Target, a bacterial G:T/U mismatch-specific uracil/thymine DNA-glycosylase: MSDTETHPLPPFAPQNARLLMLGSFPPPRERWKMDFYYPNIQNDMWRIFGLVFFNDREHFVSADGKGFREAAIRDFLGDKGIAISDTAHRIRRLQGNAADKSLQILEPLELAALLARLPRCHAILTTGELATRTLLTLLPPDTIAPAIGKPGRAVLGQRTLQLYRLPSSSRAYPLALAKKAESYRACFAAIGLIP

Starting design, an 89-residue minibinder: MTLVEKAFEELKATDDPDIKRLIVGKYIREAKSEAYDRKLSKKYDKLRKKTLRQLLQMMIEAAASGNKQRLAMLVAVIDEKIDAGDYGQ

Structure prediction before any mutation:
């Protein structure tokens, strides 16, 4: 029996995307409440989006609170021009849990191939430390590394990329939802996705 | 508007008792989320009153004891002080 996992989702890559969002790798399937990125009901990502874009942290949560409004999320991302993937394509879980510290990355994202599908994308955000470190291994060595509140920059081929490091959306990261949303809002404003 | 005021407006907008129950569930979840945020905010406020030296000592202790949540909070406050140039006290 293989103890490795291949990423179960295709990248969400609308052609008009101006931003590529990258996490590390999804949690185990038993934790999923929808068949899309950030599928664990405990994850803050879609509450952050609800708060930032709609001033309603429950905007993308299902009416019964037990899942997410997947179709609404997909439609919104497409309309807004936001692509989503993860920095790891194949991993091994060292402790059988979702923690980033327990992930061994065996194969990273094919970043250049994904960006080729997104001709209007000149910004990448990473959520969490592992995603950020992994992204940096895929970029030129002279890359200006991002930190929270301090955007970075890379040139990949003929494309100049702005890099944003944001707080992890995981509930294990002990930052209030409103504070996470402030960081995401600042990033989205800087790229022109909100005023 | 307060959560109570928002909840009451949404409850008045429907006659369906099953939808009313879902609305109540939504606002219970929002209230719990706000309470958690307030609890975290109070913990951060206490840490922000510490000097950088105190925070570094606490960070070393949290790392040694394996307290991941406390360590993450301490690192965040230390980063704030560095960004603000607050090395004193």
């Amino acid at each position: 029996m293989s103890d490795t996992e291949t990423h179960p989702l295709p990248p969400f890559a609308p052609q008009n995307a101006r931003l590529l969002m990258l996490g590390s790798f999804p949690p185990p399937r038993e934790r999923w409440k929808m068949d899309f990125y950030y599928p664990n009901i405990q994850n803050d990502m879609w509450r952050i989006f609800g708060l930032v874009f709609f001033n309603d942290r429950e905007h993308f949560v299902s009416a019964d609170g037990k899942g997410f409004r997947e179709a609404a999320i997909r439609d919104f991302l497409g309309d807004k021009g936001i692509a989503i993937s993860d920095t790891a394509h194949r991993i091994r879980r060292l402790q059988g849990n979702a923690a980033d510290k327990s992930l061994q990355i065996l194969e990273p994202l094919e970043l250049a191939a994904l960006l080729a599908r997104l001709p209007r994308c000149h910004a990448i955000l990473t959520t969490g430390e592992l995603a950020t470190r992994t992204l940096l291994t895929l970029l030129p060595p002279d890359t200006i590394a991002p930190a929270i509140g301090k955007p970075g920059r890379a040139v990949l081929g003929q494309r100049t990329l702005q890099l944003y490091r944001l707080p992890s959306s995981s509930r294990a990261y002990p930052l209030a939802l409103a504070k996470k949303a402030e960081s995401y809002r600042a990033c989205f404003a800087a790229i022109g996705l909100i005023p | 508007m307060t959560l109570v005021e928002k909840a009451f407006e949404e409850l008045k907008a429907t006659d369906d008792p099953d939808i009313k129950r879902l609305i109540v569930g939504k606002y219970i979840r929002e209230a719990k989320s706000e309470a958690y945020d307030r609890k975290l905010s109070k913990k951060y406020d206490k840490l922000r009153k510490k000097t950088l030296r105190q925070l570094l000592q606490m960070m070393i202790e949290a790392a040694a004891s394996g307290n991941k949540q406390r360590l993450a909070m301490l690192v965040a406050v230390i980063d704030e002080k560095i960004d603000a140039g607050d090395y004193g006290q």

The site consists mostly of target loops. One stretch, from N55 to G65, includes the charged run D56, R57 and E58. Another, from A172 to A176, is largely nonpolar and leads into a helix at L177 and A178. Target residues A147, I148 and R165 also lie at the site, which the binder faces mainly with helices 2 and 4. All structures here are computed, and changes in binding are judged by a prediction model's score rather than by experiment.

Q: Binder D37, in helix 2, forms a salt bridge with target R57, rests against A176 and hydrogen-bonds to the backbone of L177. How does D37A compare with the starting design?

A: The variant is less likely to bind, by the model, and the starting design remains the current lead. No reliable placement on the target emerges. Alanine has neither a charge nor a side-chain hydrogen-bond acceptor, so the probable cause is the loss of a link between the two main stretches of the site.

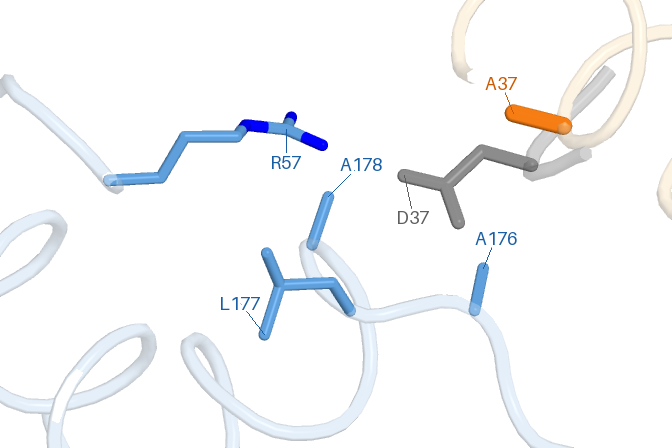
D37A laid onto the earlier design's pose, with the old side chain gray, the new one orange and target residues R57, A176, L177 and A178 blue. These views use one predicted model apiece and draw its polar contacts as dashes; the description keeps to bonds found in a majority of the models.

Q: Binder A76, in helix 4, makes no consistent contact with the target. What does A76V do?

A: It is superior by the score and becomes the current lead. Valine just grazes target Y173. Elsewhere, binder E10 comes near the like-charged target D56, and binder D83 loses its salt bridge with target K150. Extra nonpolar surface near Y173 may help, but these contacts do not clearly explain the gain.

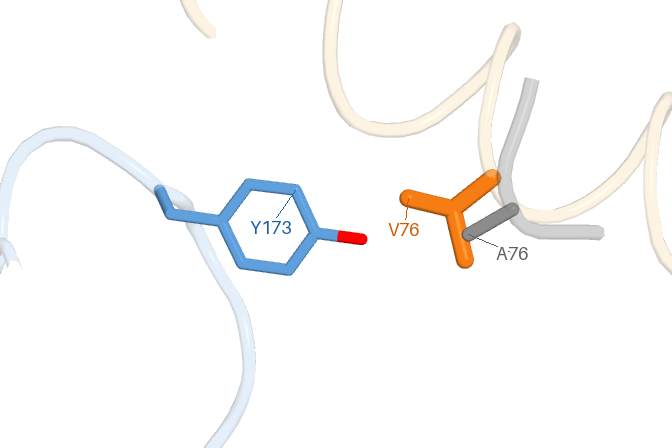
A76V beside target Y173.

Q: In helix 2, binder Y44 hydrogen-bonds to the backbone of target P174. How does Y44L fare?

A: By the model, this variant is far more likely to bind, and L44 joins V76 in the current lead. The hydrogen bond is gone, leucine lies against target L175, and binder V76 now settles onto target Y173 and P174. A plausible reading is that the smaller side chain lets this nonpolar loop fit more snugly against both helices, which is worth more than the hydrogen bond.

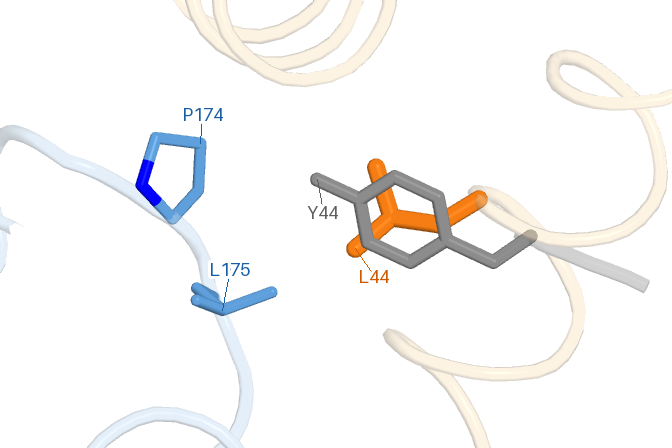
Y44L with target P174 and L175.

Q: In the current lead, binder D37 still pairs with target R57, touches A176 and hydrogen-bonds to the L177 backbone. What follows from D37M?

A: The variant is far inferior by the score and is set aside. The model cannot place it with confidence. Methionine offers more nonpolar surface than alanine, but that apparently cannot stand in for the polar bonds of the carboxylate.

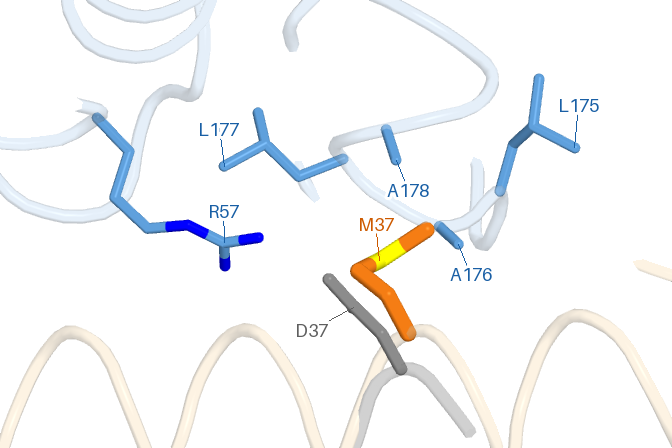
D37M superimposed on the earlier design's pose, with target R57 and L175 to A178.

Q: Binder E30, in helix 2, lies against target R57 and close to D56, which shares its negative charge. What is the effect of E30I?

A: The model rates it more likely to bind, so I30 is carried forward with L44 and V76. Isoleucine rests against target R57 and E58, and binder D37 gains a hydrogen bond to the backbone of target A178. The substitution probably relieves repulsion from D56. Charged side chains also have hydrocarbon stems, which can give a nonpolar residue a surface to sit on.

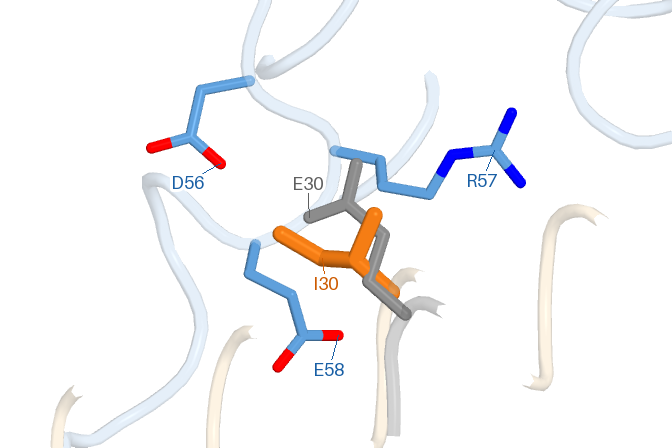
E30I alongside target D56, R57 and E58.

Q: One turn away in helix 2, binder K26 makes a salt bridge with target D56 and leans on E58. Where does K26Y rank?

A: It is far inferior to the current lead by the score, and lysine stays. The binder shifts on the target, with the tyrosine against target P151. Binder K6 loses its hydrogen bond to the backbone of target N55, binder R29 stops packing against target E58, and binder E10 moves away from target D56. Losing the positive charge likely loosens the hold on the acidic loop, while the bulky ring may encourage a different placement.

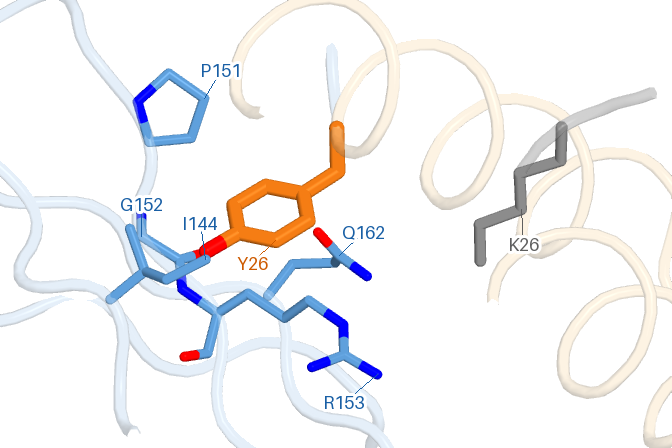
K26Y with the old binder laid onto the new pose, showing target I144, P151, G152, R153 and Q162.

Q: Binder D37 now pairs with target R57, contacts A176 and L177, and hydrogen-bonds to the backbones of L177 and A178. What happens with D37N?

A: Binding becomes far less likely, by the model, and the current lead stands. No dependable bound arrangement is found. Asparagine is nearly the same size and shape as aspartate, which points to charge as the missing feature. A carboxylate suits both an arginine and the exposed backbone NH groups at the start of a helix.

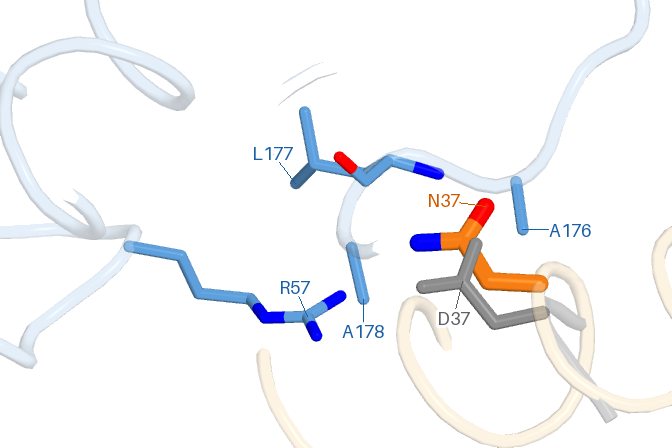
D37N laid onto the earlier design's pose, near target R57, A176, L177 and A178.

Q: Binder D83, in helix 4, forms a salt bridge with target R165 in the current lead. How does D83E compare?

A: The two are about level by the score, so D83 is retained. Glutamate keeps the charge but not the salt bridge, and only brushes target I148. The pairing with R165 seems to contribute little.

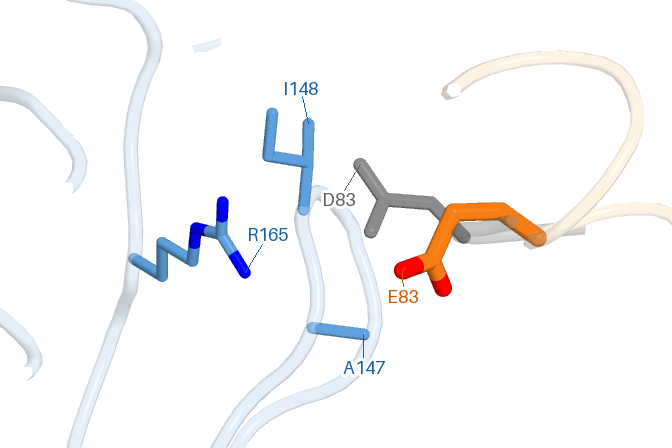
D83E with target A147, I148 and R165.

Q: Binder K26 pairs with target D56 and lies along E58. What does K26N do?

A: This variant is less likely to bind, by the model, and is not kept. Asparagine makes only glancing contact with target E58 and G65. The hydrogen bond from binder K6 to target N55 disappears, binder L22 leaves target A63, and binder E10 is no longer near target D56. Since a small polar residue and a large aromatic one both fall short, the charge and reach of lysine probably matter here.

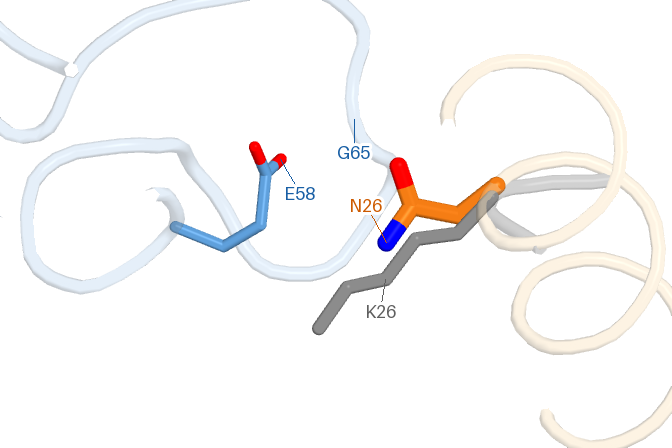
K26N with the old binder laid onto the new pose, beside target E58 and G65.

Q: D83V puts a branched, nonpolar side chain where the binder's aspartate pairs with target R165. What is the result?

A: The modelled likelihood of binding hardly moves, and the current lead is unchanged. Valine sits against target I148. Either this contact offsets the lost salt bridge or, as D83E suggests, neither interaction carries much weight.

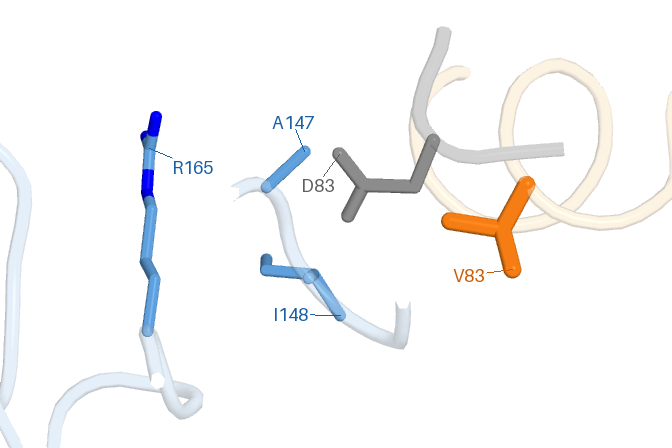
D83V near target A147, I148 and R165.

Q: With I30 present, binder D37 holds target R57, touches A176 and L177, and bonds to the L177 and A178 backbones. How does D37M fare in this background?

A: As before, it is far inferior by the score, and aspartate stays. The model again settles on no convincing complex. The gain from I30 does not appear to make the polar bonds at position 37 any more dispensable.

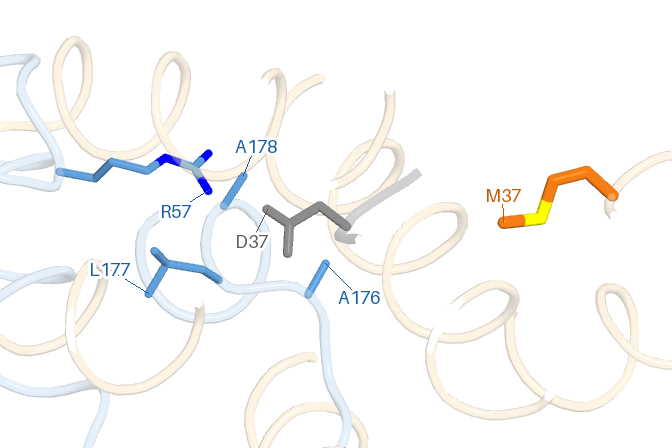
D37M overlaid on the earlier design's pose, with target R57, A176, L177 and A178.

Q: Binder V76 nestles against target Y173, P174 and L175. What comes of V76M?

A: The variant is about as likely to bind as the current lead, by the model, so valine remains. Methionine touches the same target residues. Its longer, flexible chain seems to be accommodated without finding anything further to hold.

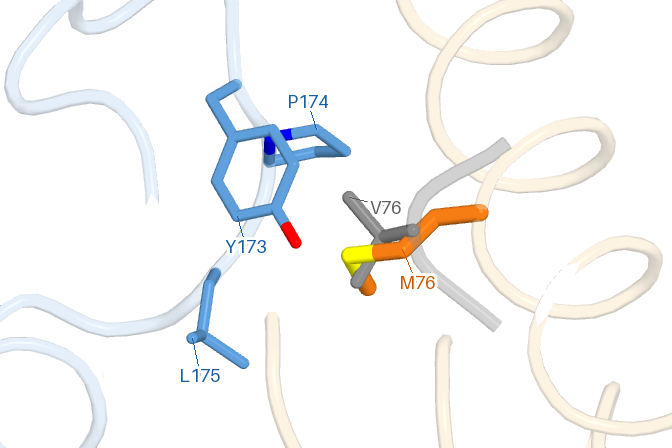
V76M against target Y173, P174 and L175.

Q: V76K introduces a positive charge where the binder's valine meets target Y173, P174 and L175. How does it rank?

A: The score is essentially unchanged, and the substitution is not adopted. Lysine contacts P174 and L175 but not Y173, and binder L44 loses its contact with target L175. The position may be open enough for lysine to lay its stem on the loop while its charged tip stays in water.

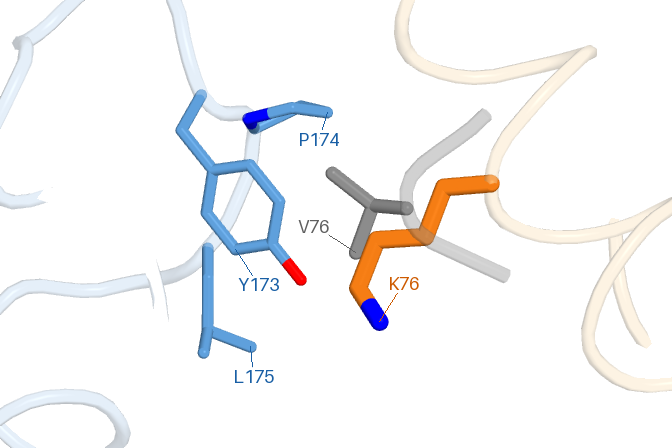
V76K with target Y173, P174 and L175.

Q: Binder S33, between I30 and D37 on the same face of helix 2, hydrogen-bonds to target R57. What does S33F do?

A: It makes the design far less likely to bind, by the model, and serine is kept. The variant has no well-defined position on the target. Phenylalanine cannot make the hydrogen bond, and its ring may crowd R57 where that residue meets binder D37. This variant alone cannot separate the two effects.

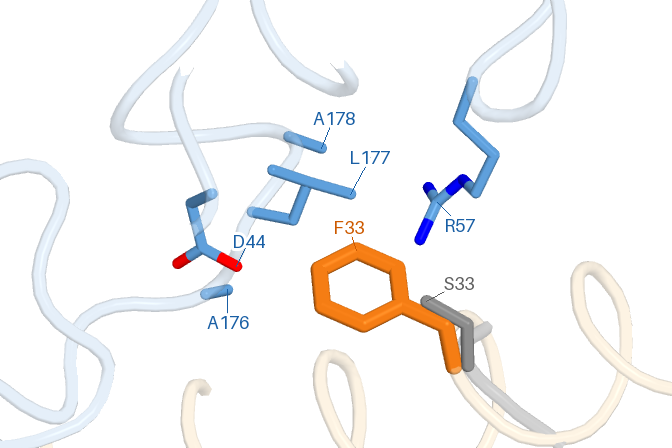
S33F laid onto the earlier design's pose, with target D44, R57, A176, L177 and A178.

Q: Binder S41, in helix 2, is only lightly in touch with target A176. How does S41P fare?

A: By the score it is far inferior, so the current lead holds. No trustworthy complex is predicted. The light contact seems too minor to explain this, and the likelier cause lies in the backbone. Proline lacks the NH needed for helical hydrogen bonding and may distort the helix that presents binder D37, L40 and L44.

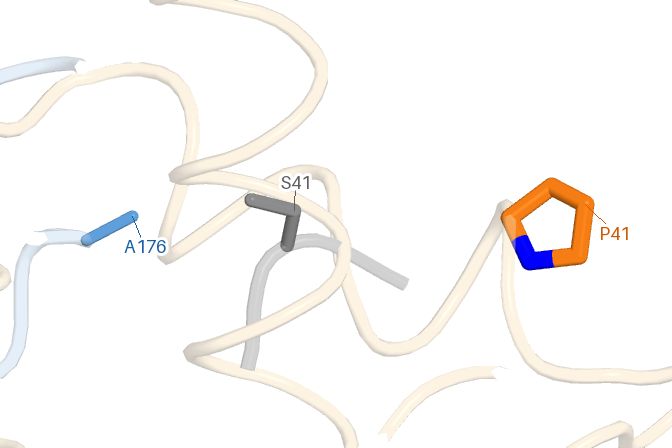
S41P superimposed on the earlier design's pose, next to target A176.

Q: Binder L40, also in helix 2, presses against target P174 and L175. What follows from L40D?

A: The model finds this variant far less likely to bind, and leucine stays. Its placement on the target is uncertain. Aspartate probably both removes hydrophobic packing and puts a charge against a nonpolar surface, where nothing repays the cost of shedding its water.

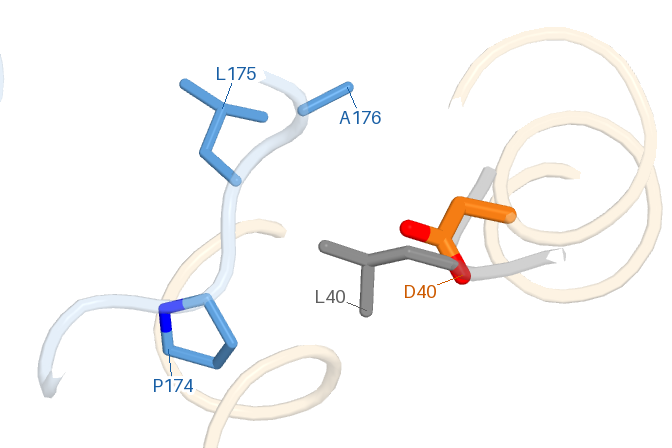
L40D laid onto the earlier design's pose, facing target P174, L175 and A176.

Q: D83L replaces the binder's partner for target R165 with a nonpolar side chain longer than valine. How does it compare?

A: It roughly ties with the current lead by the score, and D83 remains. Like valine, leucine rests on target I148. Acidic and nonpolar residues fare alike here, suggesting that the interface depends little on this position.

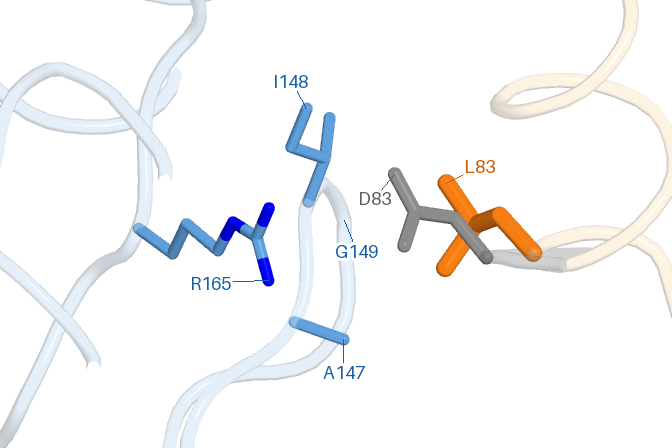
D83L with target A147, I148, G149 and R165.

Q: Binder D79, in helix 4, hydrogen-bonds to target Y173. What is the effect of D79E?

A: Binding is about equally likely, by the model, and the current lead is retained. The longer glutamate has no lasting contact with the target, so the hydrogen bond to Y173 appears to be expendable.

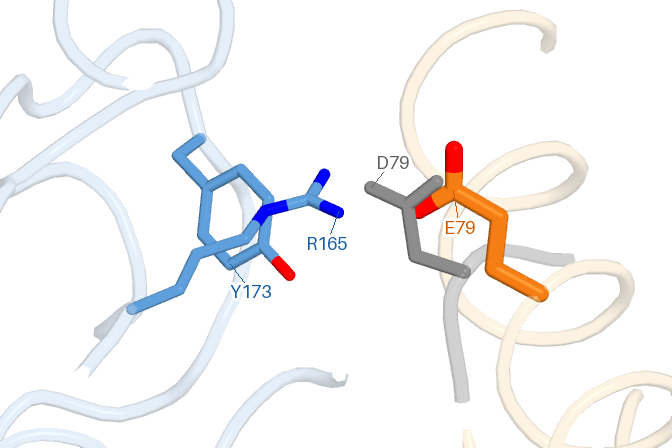
D79E near target R165 and Y173.

The best design of the series carries E30I, Y44L and A76V. It is far superior to the starting design by the score, and its interface is predicted with confidence.

Its sequence is: MTLVEKAFEELKATDDPDIKRLIVGKYIRIAKSEAYDRKLSKKLDKLRKKTLRQLLQMMIEAAASGNKQRLAMLVVVIDEKIDAGDYGQ

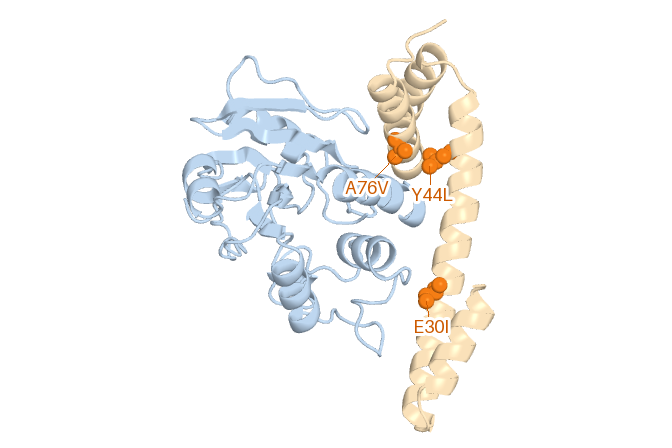
The whole final complex, with the target pale blue, the binder pale orange and the side chains that differ from the start as orange spheres.

The predictions favor a binder whose helix 2 spans the target's charged and nonpolar loops. Binder position 37 calls for aspartate, which joins target R57 to the backbone at L177 and A178; alanine, methionine and even asparagine rank lower. Along the charged loop, the preferred binder residues are lysine at 26 to pair with target D56, a small hydrogen-bonding serine at 33, and nonpolar isoleucine in place of an acid at 30.

Against target P174 and L175, the predictions favor leucines at binder positions 40 and 44. At 76, valine ranks above alanine, and methionine or lysine does about as well as valine. Positions 79 and 83 tolerate the substitutions tried, even though their polar contacts are lost. The changes to avoid, by the model, are removing the charge at 26 or 37, adding a bulky ring at 33, returning to tyrosine at 44, placing an acid at 40, and putting proline into helix 2 at 41.